The target is thioredoxin from Paenibacillus mucilaginosus.

Target sequence: MAVQVLTDKTYEQFVASEKLVLVEFWARWCSYCKLMEPILAELSEEYRNRVTIATVDVETETETAERLNVQGLPTLLLYRNGRLLGQVNGFVPKETLTAELLDKALQL

Starting nanobody (both chains numbered sequentially): DVQLQASGGGSVQAGGSLRLSCVASQNLGSDAPVGWYRQVPGSQRERVALIYGTTIEYAGSVEGRFTISRDNAKNSIYLQMNNLKPEDSAVYYCRAHVREFYWGQGTQVTVSS

The two are predicted to dock like this:
């Protein structure tokens, strides 16, 4: 299982070093984040070696959430080589993430 | 738009107690996640305590000594700090999430040996 956990100390270098990474900002009190969790686990397996799936806990990693102005949860950011390609605010179904974000970034 | 006003900090000798208060400018709702964080200069803020729903969580370093509570009728969040140690010295910030994150301005706690 390859869902990566990022911290305030590791975020910038990790995102810059990955070809394609989807980062979810979440908190344990966020009900929609709980719905997103199994979707991200499935995507980490289905997109193995093509898209890295990562998470940031906004309760412990406050600096990154503040710097990126993450307000609502979940928030998902898609990066290519450290460059932000897209953002999703709030819960969306798996098909929306795959068809509208991940597959487009992979040019599928 | 929510404003949080923290107070109750001060100086105390080790073993002493302090009670921090955080008053919101408007009703937070009974379900808004609320918490206390602390920060020493040059370090990142660390979470001290969190309430969400009926769940309360503490950092391991303060468990058994600190108690977080809320009084929704007074729009207030509290942190009772007992058996204080010099390593508890920090600026303490309250935080709430009501669709967005809001921080209090901080209140200094200084514990001398």
């Amino acid at each position: 299982m390859a869902v990566q956990v990022l911290t305030d100390k590791t975020y910038e270098q990790f995102v810059a070093s990955e070809k394609l990474v989807l980062v979810e900002f979440w908190a344990r009190w966020c009900s929609y984040c709980k719905l997103m969790e199994p979707i991200l686990a499935e995507l980490s397996e289905e997109y193995r070696n093509r898209v890295t799936i990562a998470t940031v806990d906004v309760e412990t990693e406050t600096e990154t959430a503040e710097r990126l102005n993450v307000q609502g949860l979940p928030t998902l950011l898609l990066y290519r080589n450290g460059r932000l390609l897209g953002q999703v605010n709030g819960f969306v179904p798996k098909e929306t993430l795959t068809a509208e974000l991940l597959d487009k970034a992979l040019q599928l | 738009d929510v404003q949080l006003q923290a107070s109750g900090g001060g100086s105390v000798q080790a073993g002493g107690s302090l009670r921090l208060s955080c008053v919101a400018s408007q009703n937070l709702g009974s379900d808004a996640p609320v918490g206390w964080y602390r920060q020493v200069p040059g370090s990142q803020r660390e979470r001290v305590a969190l309430i969400y729903g009926t769940t309360i969580e503490y950092a391991g370093s303060v468990e058994g000594r600190f108690t977080i509570s809320r009084d929704n009728a007074k729009n207030s969040i509290y942190l009772q700090m007992n058996n204080l140690k010099p390593e508890d010295s920090a600026v303490y910030y309250c935080r709430a999430h009501v669709r967005e994150f809001y921080w209090g301005q901080g209140t200094q706690v200084t514990v001398s040996s």

All structures here are models, and every gain, loss or tie in binding is computed rather than measured.

## Candidate 1: D31N

The binder's D31, in CDR1, has no steady contact with the target. Swapping its acid for an amide is predicted to weaken binding greatly, and the starting design remains the template. No reliable complex emerges, and the contacts do not explain why.

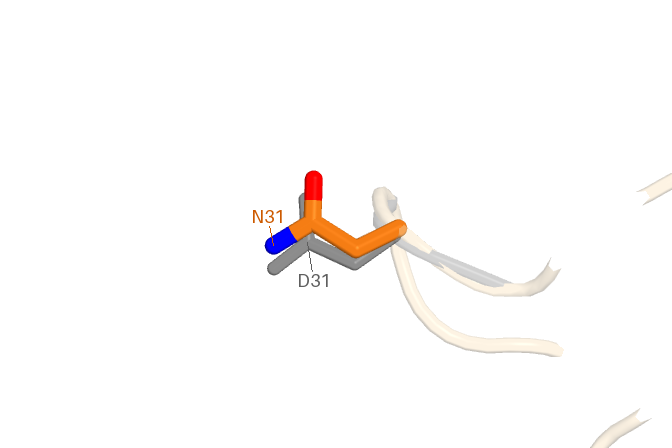
D31N on the template's pose, with the old side chain gray and the new one orange; target residues, blue in these close-ups, are too distant to be drawn here. Here and below, any dashes link polar atoms that lie close in one sampled model; a bond that most other predictions lack is treated as absent in the text.

## Candidate 2: F101Y

F101, in CDR3, rests against target W29, V58 and Q71, and its backbone hydrogen-bonds to Q71. The tyrosine version scores far below the template and is dropped. Its placement on the target is uncertain. Tyrosine adds only a hydroxyl, so the ring may occupy a spot with no room or partner for a polar tip.

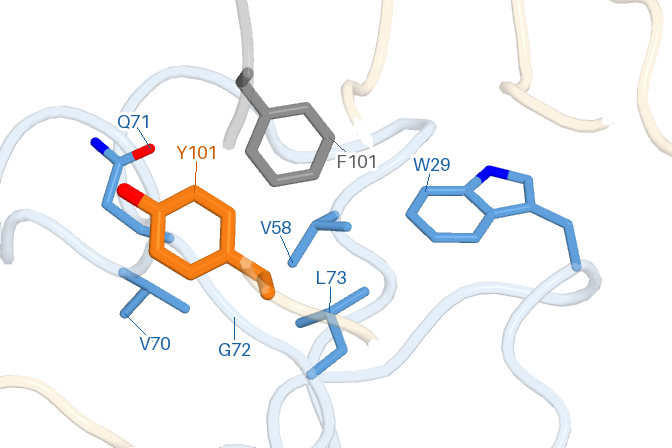
F101Y on the template's pose, beside target W29, V58 and V70 to L73.

## Candidate 3: R99G

R99, in CDR3, only grazes target Q71 and G72. Predicted affinity increases with glycine, and this candidate becomes the template. G99 makes the same marginal contact, so no new interaction accounts for the gain. Shedding a long, underused side chain may let the loop settle more easily.

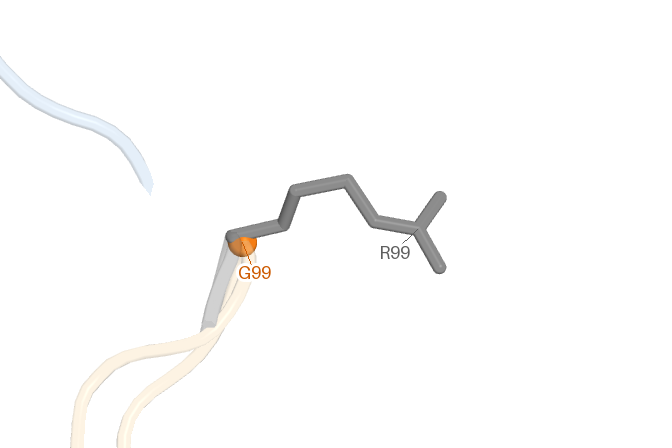
R99G, with no target residue near enough to be drawn.

## Candidate 4: Y52R, R95G, E100Y

In CDR2, Y52 lies against target R28 and W29. In CDR3, R95 forms a salt bridge with target E59 and a hydrogen bond to the V58 backbone, while E100 touches target Q71. The trio is far inferior by the score, so the template stays.

The model finds no dependable arrangement. An arginine next to target R28 and the loss of R95's polar contacts are both plausible liabilities, but their effects cannot be separated here.

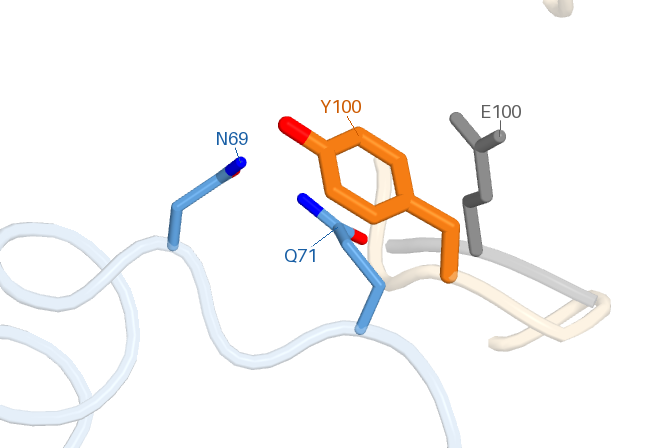
E100Y on the template's pose, near target N69 and Q71.

## Candidate 5: Y52E

This substitution puts an acid in place of the binder ring that contacts target R28 and W29. Predicted binding is much weaker, with no trustworthy pose, and Y52 stays. Glutamate could in principle pair with R28, but it lacks a flat face to lay against the arginine and tryptophan, which seems to matter more.

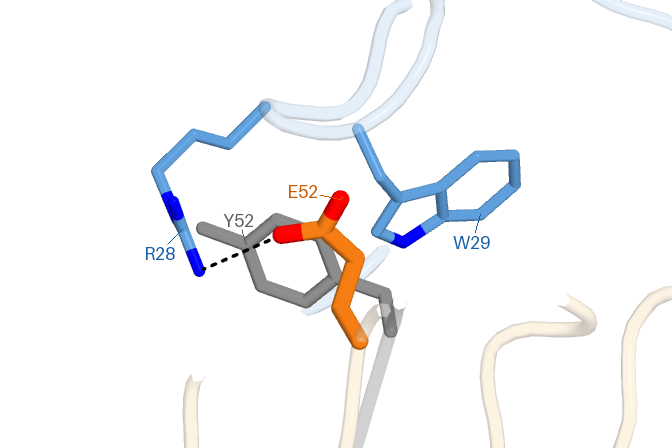
Y52E beside target R28 and W29.

## Candidate 6: R95A

Here the binder's R95, which bonds to target E59 and the V58 backbone, is trimmed to alanine on its own. Predicted affinity decreases sharply and the substitution is discarded. The complex is no longer well defined, probably because a methyl group replaces neither the arginine's bonds nor its bulk.

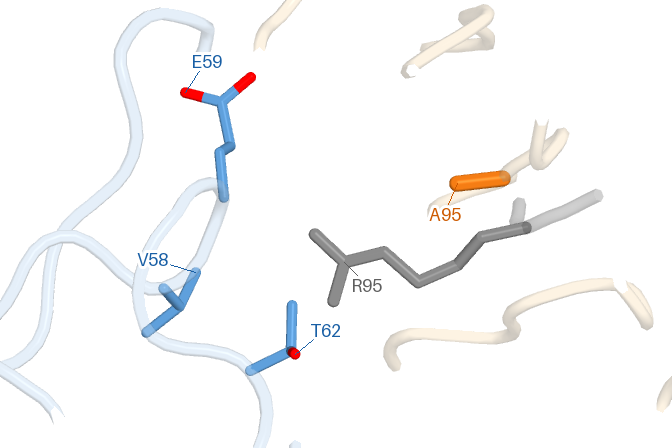
R95A with target V58, E59 and T62.

## Candidate 7: G99Y

The template's G99 makes only glancing contact with target Q71 and G72. Tyrosine there scores far below it, so glycine is kept. The binder cannot be placed with confidence. As with the original arginine, a large side chain may crowd the loop or restrict a backbone shape that glycine allows.

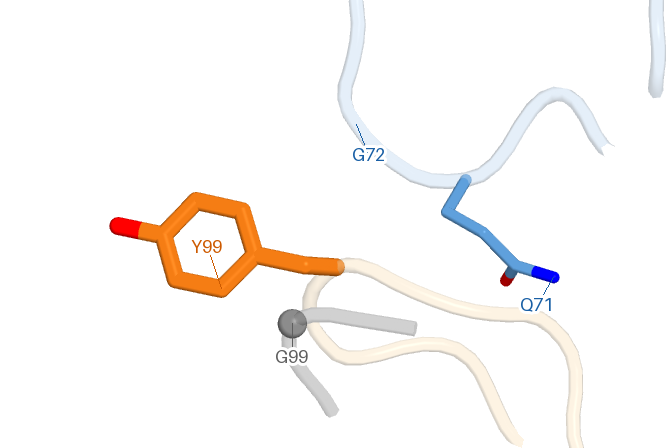
G99Y on the template's pose, near target Q71 and G72.

## Candidate 8: E57K

E57, in CDR2, sits against target R28 and forms a salt bridge with it. Reversing the charge is predicted to weaken binding severely, and the template is unchanged. No convincing pose remains. Lysine presumably turns an attraction into a repulsion, in a region where the binder's framework R47 is already close to R28.

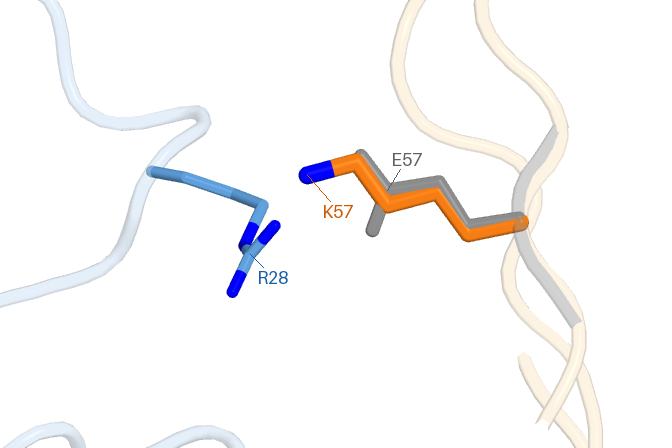
E57K on the template's pose, next to target R28.

## Candidate 9: E100R

The binder's E100 leans on target Q71. With arginine, the design is superior by the score and takes over as the template, now carrying R99G and E100R. R100 touches the same glutamine and shows no new bond, so the contacts leave the gain unexplained. A longer side chain or a more positive CDR3 could be responsible.

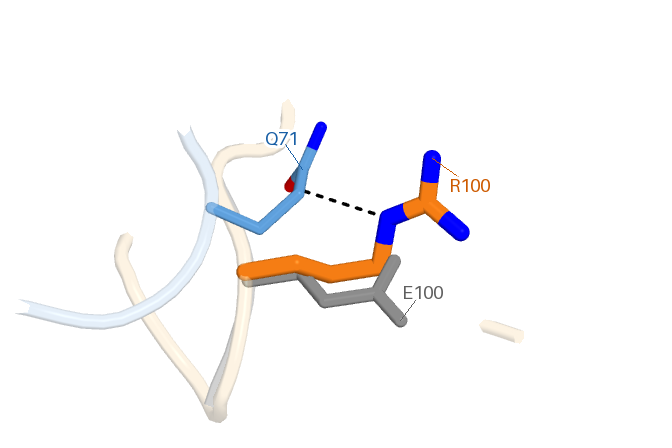
E100R beside target Q71.

## Candidate 10: P33A

P33, in CDR1, is in contact with target W29. Predicted binding is weaker with alanine, and the template holds.

A33 still touches W29, but the binder shifts. Its R95 now meets W29, and its H97 contacts target L73 and hydrogen-bonds to that residue's backbone. Meanwhile, framework Y37 loses its hydrogen bonds to target E59 and its contact with T62. The new CDR3 contacts apparently do not make up for what the framework gives up.

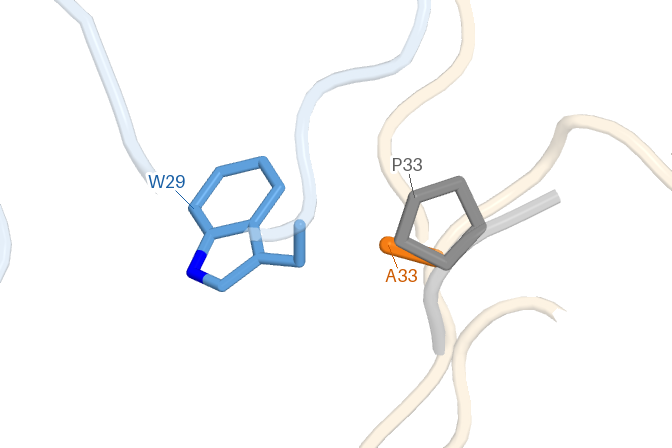
P33A at target W29, with the old binder laid onto the new pose.

## Candidate 11: P33A, G53D, R95W

In the template, P33 touches target W29, G53 in CDR2 has no steady partner, and R95 bonds to target E59 and the V58 backbone. Together these substitutions are predicted to strengthen binding, and all three enter the template.

The pose shifts again. Binder Y37 lets go of target E59 and T62, H97 gains the L73 contact and backbone hydrogen bond, and the D31 backbone now hydrogen-bonds to target S31. A33 and W95 both lie against target W29, while D53 has no lasting contact.

Since P33A alone scores below the previous template, the gain needs at least one of its companions. A reasonable guess is that tryptophan suits the shifted pose, replacing arginine's polar bonds with broad aromatic contact that alanine at 95 could not supply. Neither R95W nor G53D is tested alone, so the credit belongs to the set.

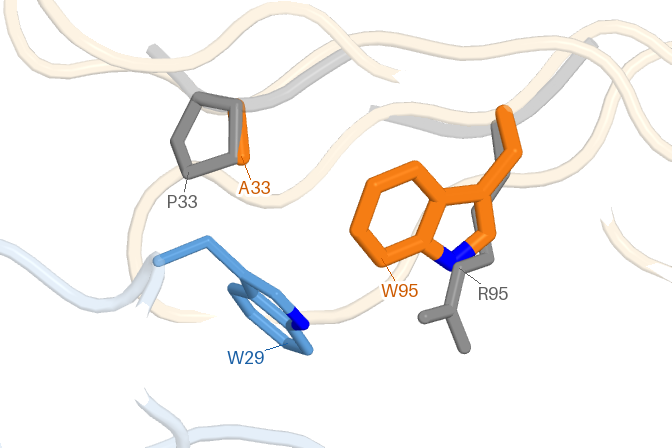
R95W and P33A around target W29, with the old binder laid onto the new pose.

## Candidate 12: R100T

In the current pose, the binder's R100 just brushes target Q71 and G72. Predicted affinity decreases steeply with threonine, so arginine stays. T100 brushes the same residues, and the contacts do not account for the drop. Both glutamate and threonine fall short of arginine, which may point to its charge or length.

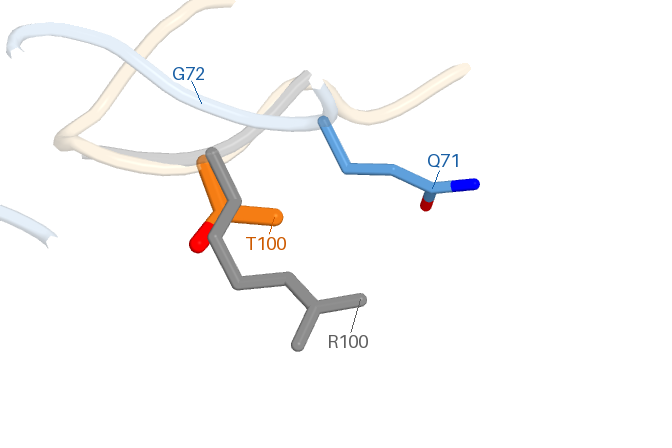
R100T near target Q71 and G72.

## Candidate 13: A33W, H97M, F101N

All three binder residues touch target W29. H97 also contacts target L73 and bonds to its backbone, while F101 covers Q71, G72 and L73 and shares a backbone hydrogen bond with Q71. The combination is far inferior by the score and is set aside.

The binder lands in a different pose. W33 meets target K34, E37 and P38, M97 touches E37, and N101 reaches V3, A41 and S44. Changing so much of the surface that holds W29 probably destroys the original fit, though no single substitution can be blamed.

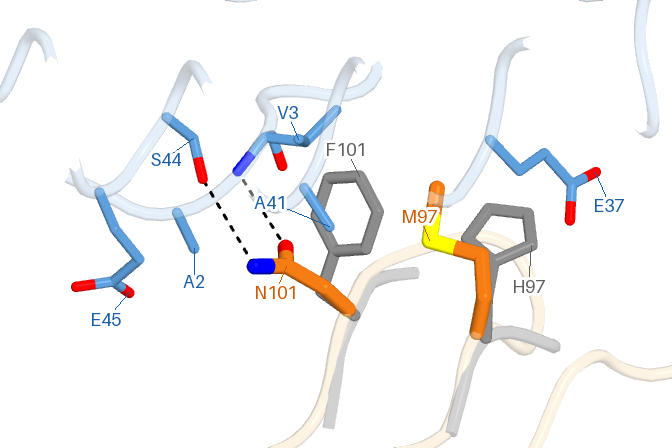
F101N and H97M with target A2, V3, E37, A41, S44 and E45, the old binder laid onto the new pose.

## Candidate 14: Y52H, R100H, F101Y

Binder Y52 contacts target R28 and W29, R100 skims Q71 and G72, and F101 spans W29 and Q71 to L73. This candidate scores far below the template and is not kept. It yields no credible complex. F101Y was already very costly alone in the starting design and might suffice here, so little can be concluded about either histidine.

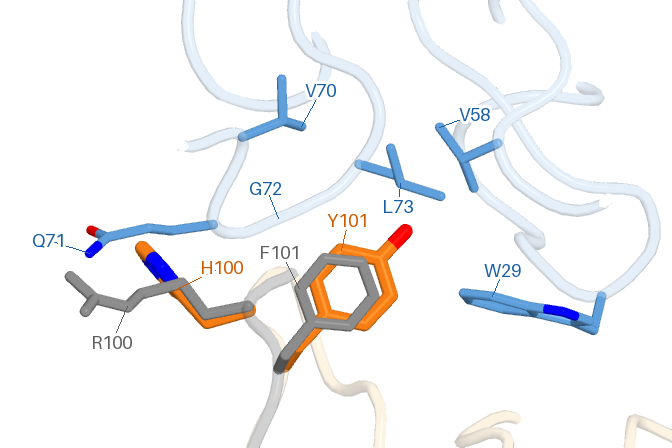
F101Y and R100H on the template's pose, with target W29, V58 and V70 to L73.

## Candidate 15: Y52L

Leucine offers a nonpolar, non-aromatic replacement for the binder tyrosine lying against target R28 and W29. Predicted binding is far weaker, the pose is unresolved, and Y52 is retained. Taken with Y52E, this suggests that neither charge nor hydrophobicity alone is enough. The tyrosine's ring, and possibly its hydroxyl, seems to be needed.

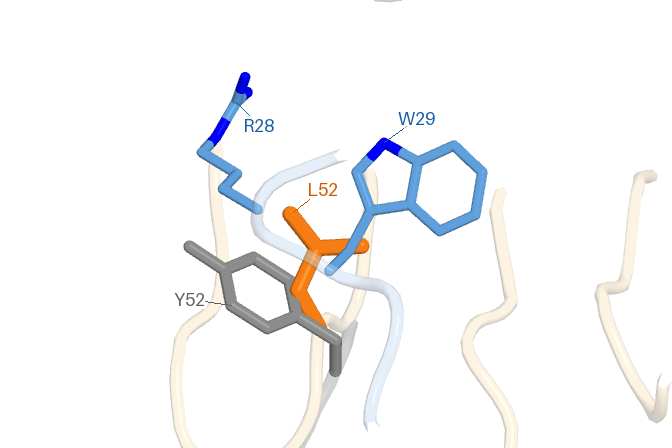
Y52L on the template's pose, beside target R28 and W29.

## Candidate 16: D31N, L50V, G99F

The binder's D31 hydrogen-bonds through its backbone to target S31, L50 in CDR2 touches target W29, and G99 now shares a backbone hydrogen bond with target L73. The three substitutions are predicted to weaken binding greatly, leaving the template as it is.

Both backbone bonds survive. N31 adds contact with S31, and F99 reaches target Y32 and G90, but the shorter V50 loses W29. That loss may outweigh the additions. However, D31N and a ring at 99 each fared poorly in earlier templates, so any of the three could contribute.

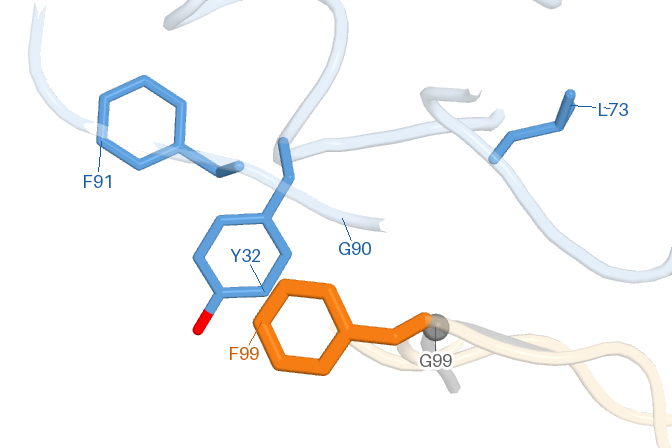
G99F among target Y32, L73, G90 and F91.

## Candidate 17: E57Y

Binder E57 still forms its salt bridge with target R28. Predicted affinity decreases heavily with tyrosine, and E57 stays. The model gives no firm placement. A ring can stack with arginine, but neutral tyrosine and positive lysine both fare badly here, so the negative charge is probably what counts.

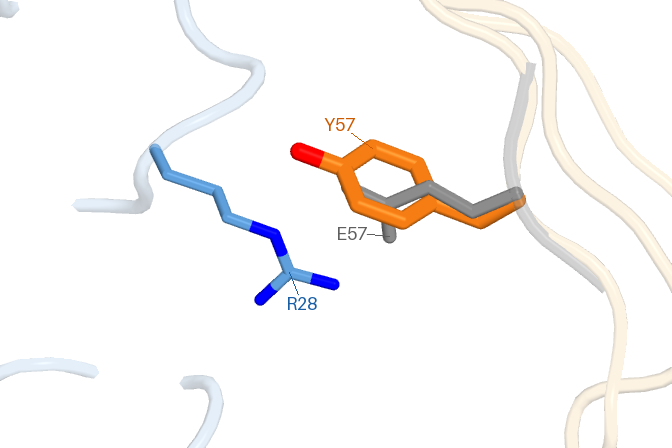
E57Y on the template's pose, next to target R28.

## What this target wants

The best design is candidate 11, which carries P33A, G53D, R95W, R99G and E100R. It scores far above the starting nanobody, and its interface is modelled with confidence.

Final sequence: DVQLQASGGGSVQAGGSLRLSCVASQNLGSDAAVGWYRQVPGSQRERVALIYDTTIEYAGSVEGRFTISRDNAKNSIYLQMNNLKPEDSAVYYCWAHVGRFYWGQGTQVTVSS

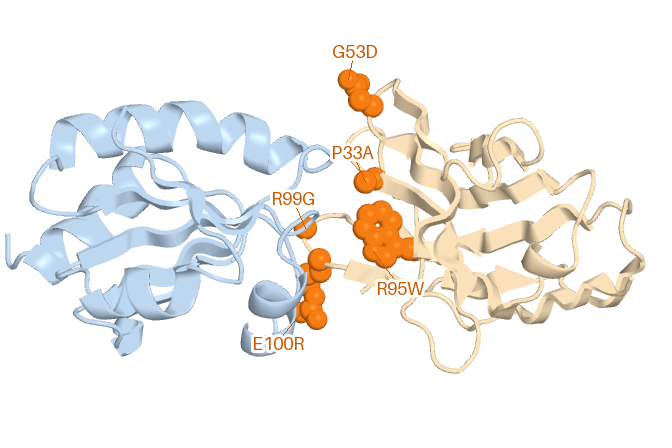
The whole final complex, with the target pale blue, the binder pale orange and side chains that differ from the start as orange spheres.

The predictions favor a binder that surrounds target W29 with nonpolar and aromatic side chains, here A33, L50, Y52, W95, H97 and F101. They prefer tyrosine at 52 and phenylalanine at 101. Alanine at 33 is favored only in the company of D53 and W95.

Beside that cluster, they favor complementary charges: binder E57 pairs with target R28, and binder R47 with target E59. CDR3 adds hydrogen bonds to the target backbone, from H97 and G99 to L73 and from F101 to Q71, while the backbone of binder D31 bonds to target S31. Glycine is preferred at 99 and arginine at 100, although the contacts do not show why.

The changes to avoid, by these predictions, are removing the ring at 52 or the acid at 57, adding a hydroxyl at 101, cutting 95 down to a small residue and putting bulk at 99. Asparagine at 31 and threonine at 100 are also disfavored, so even positions with little side-chain contact need care.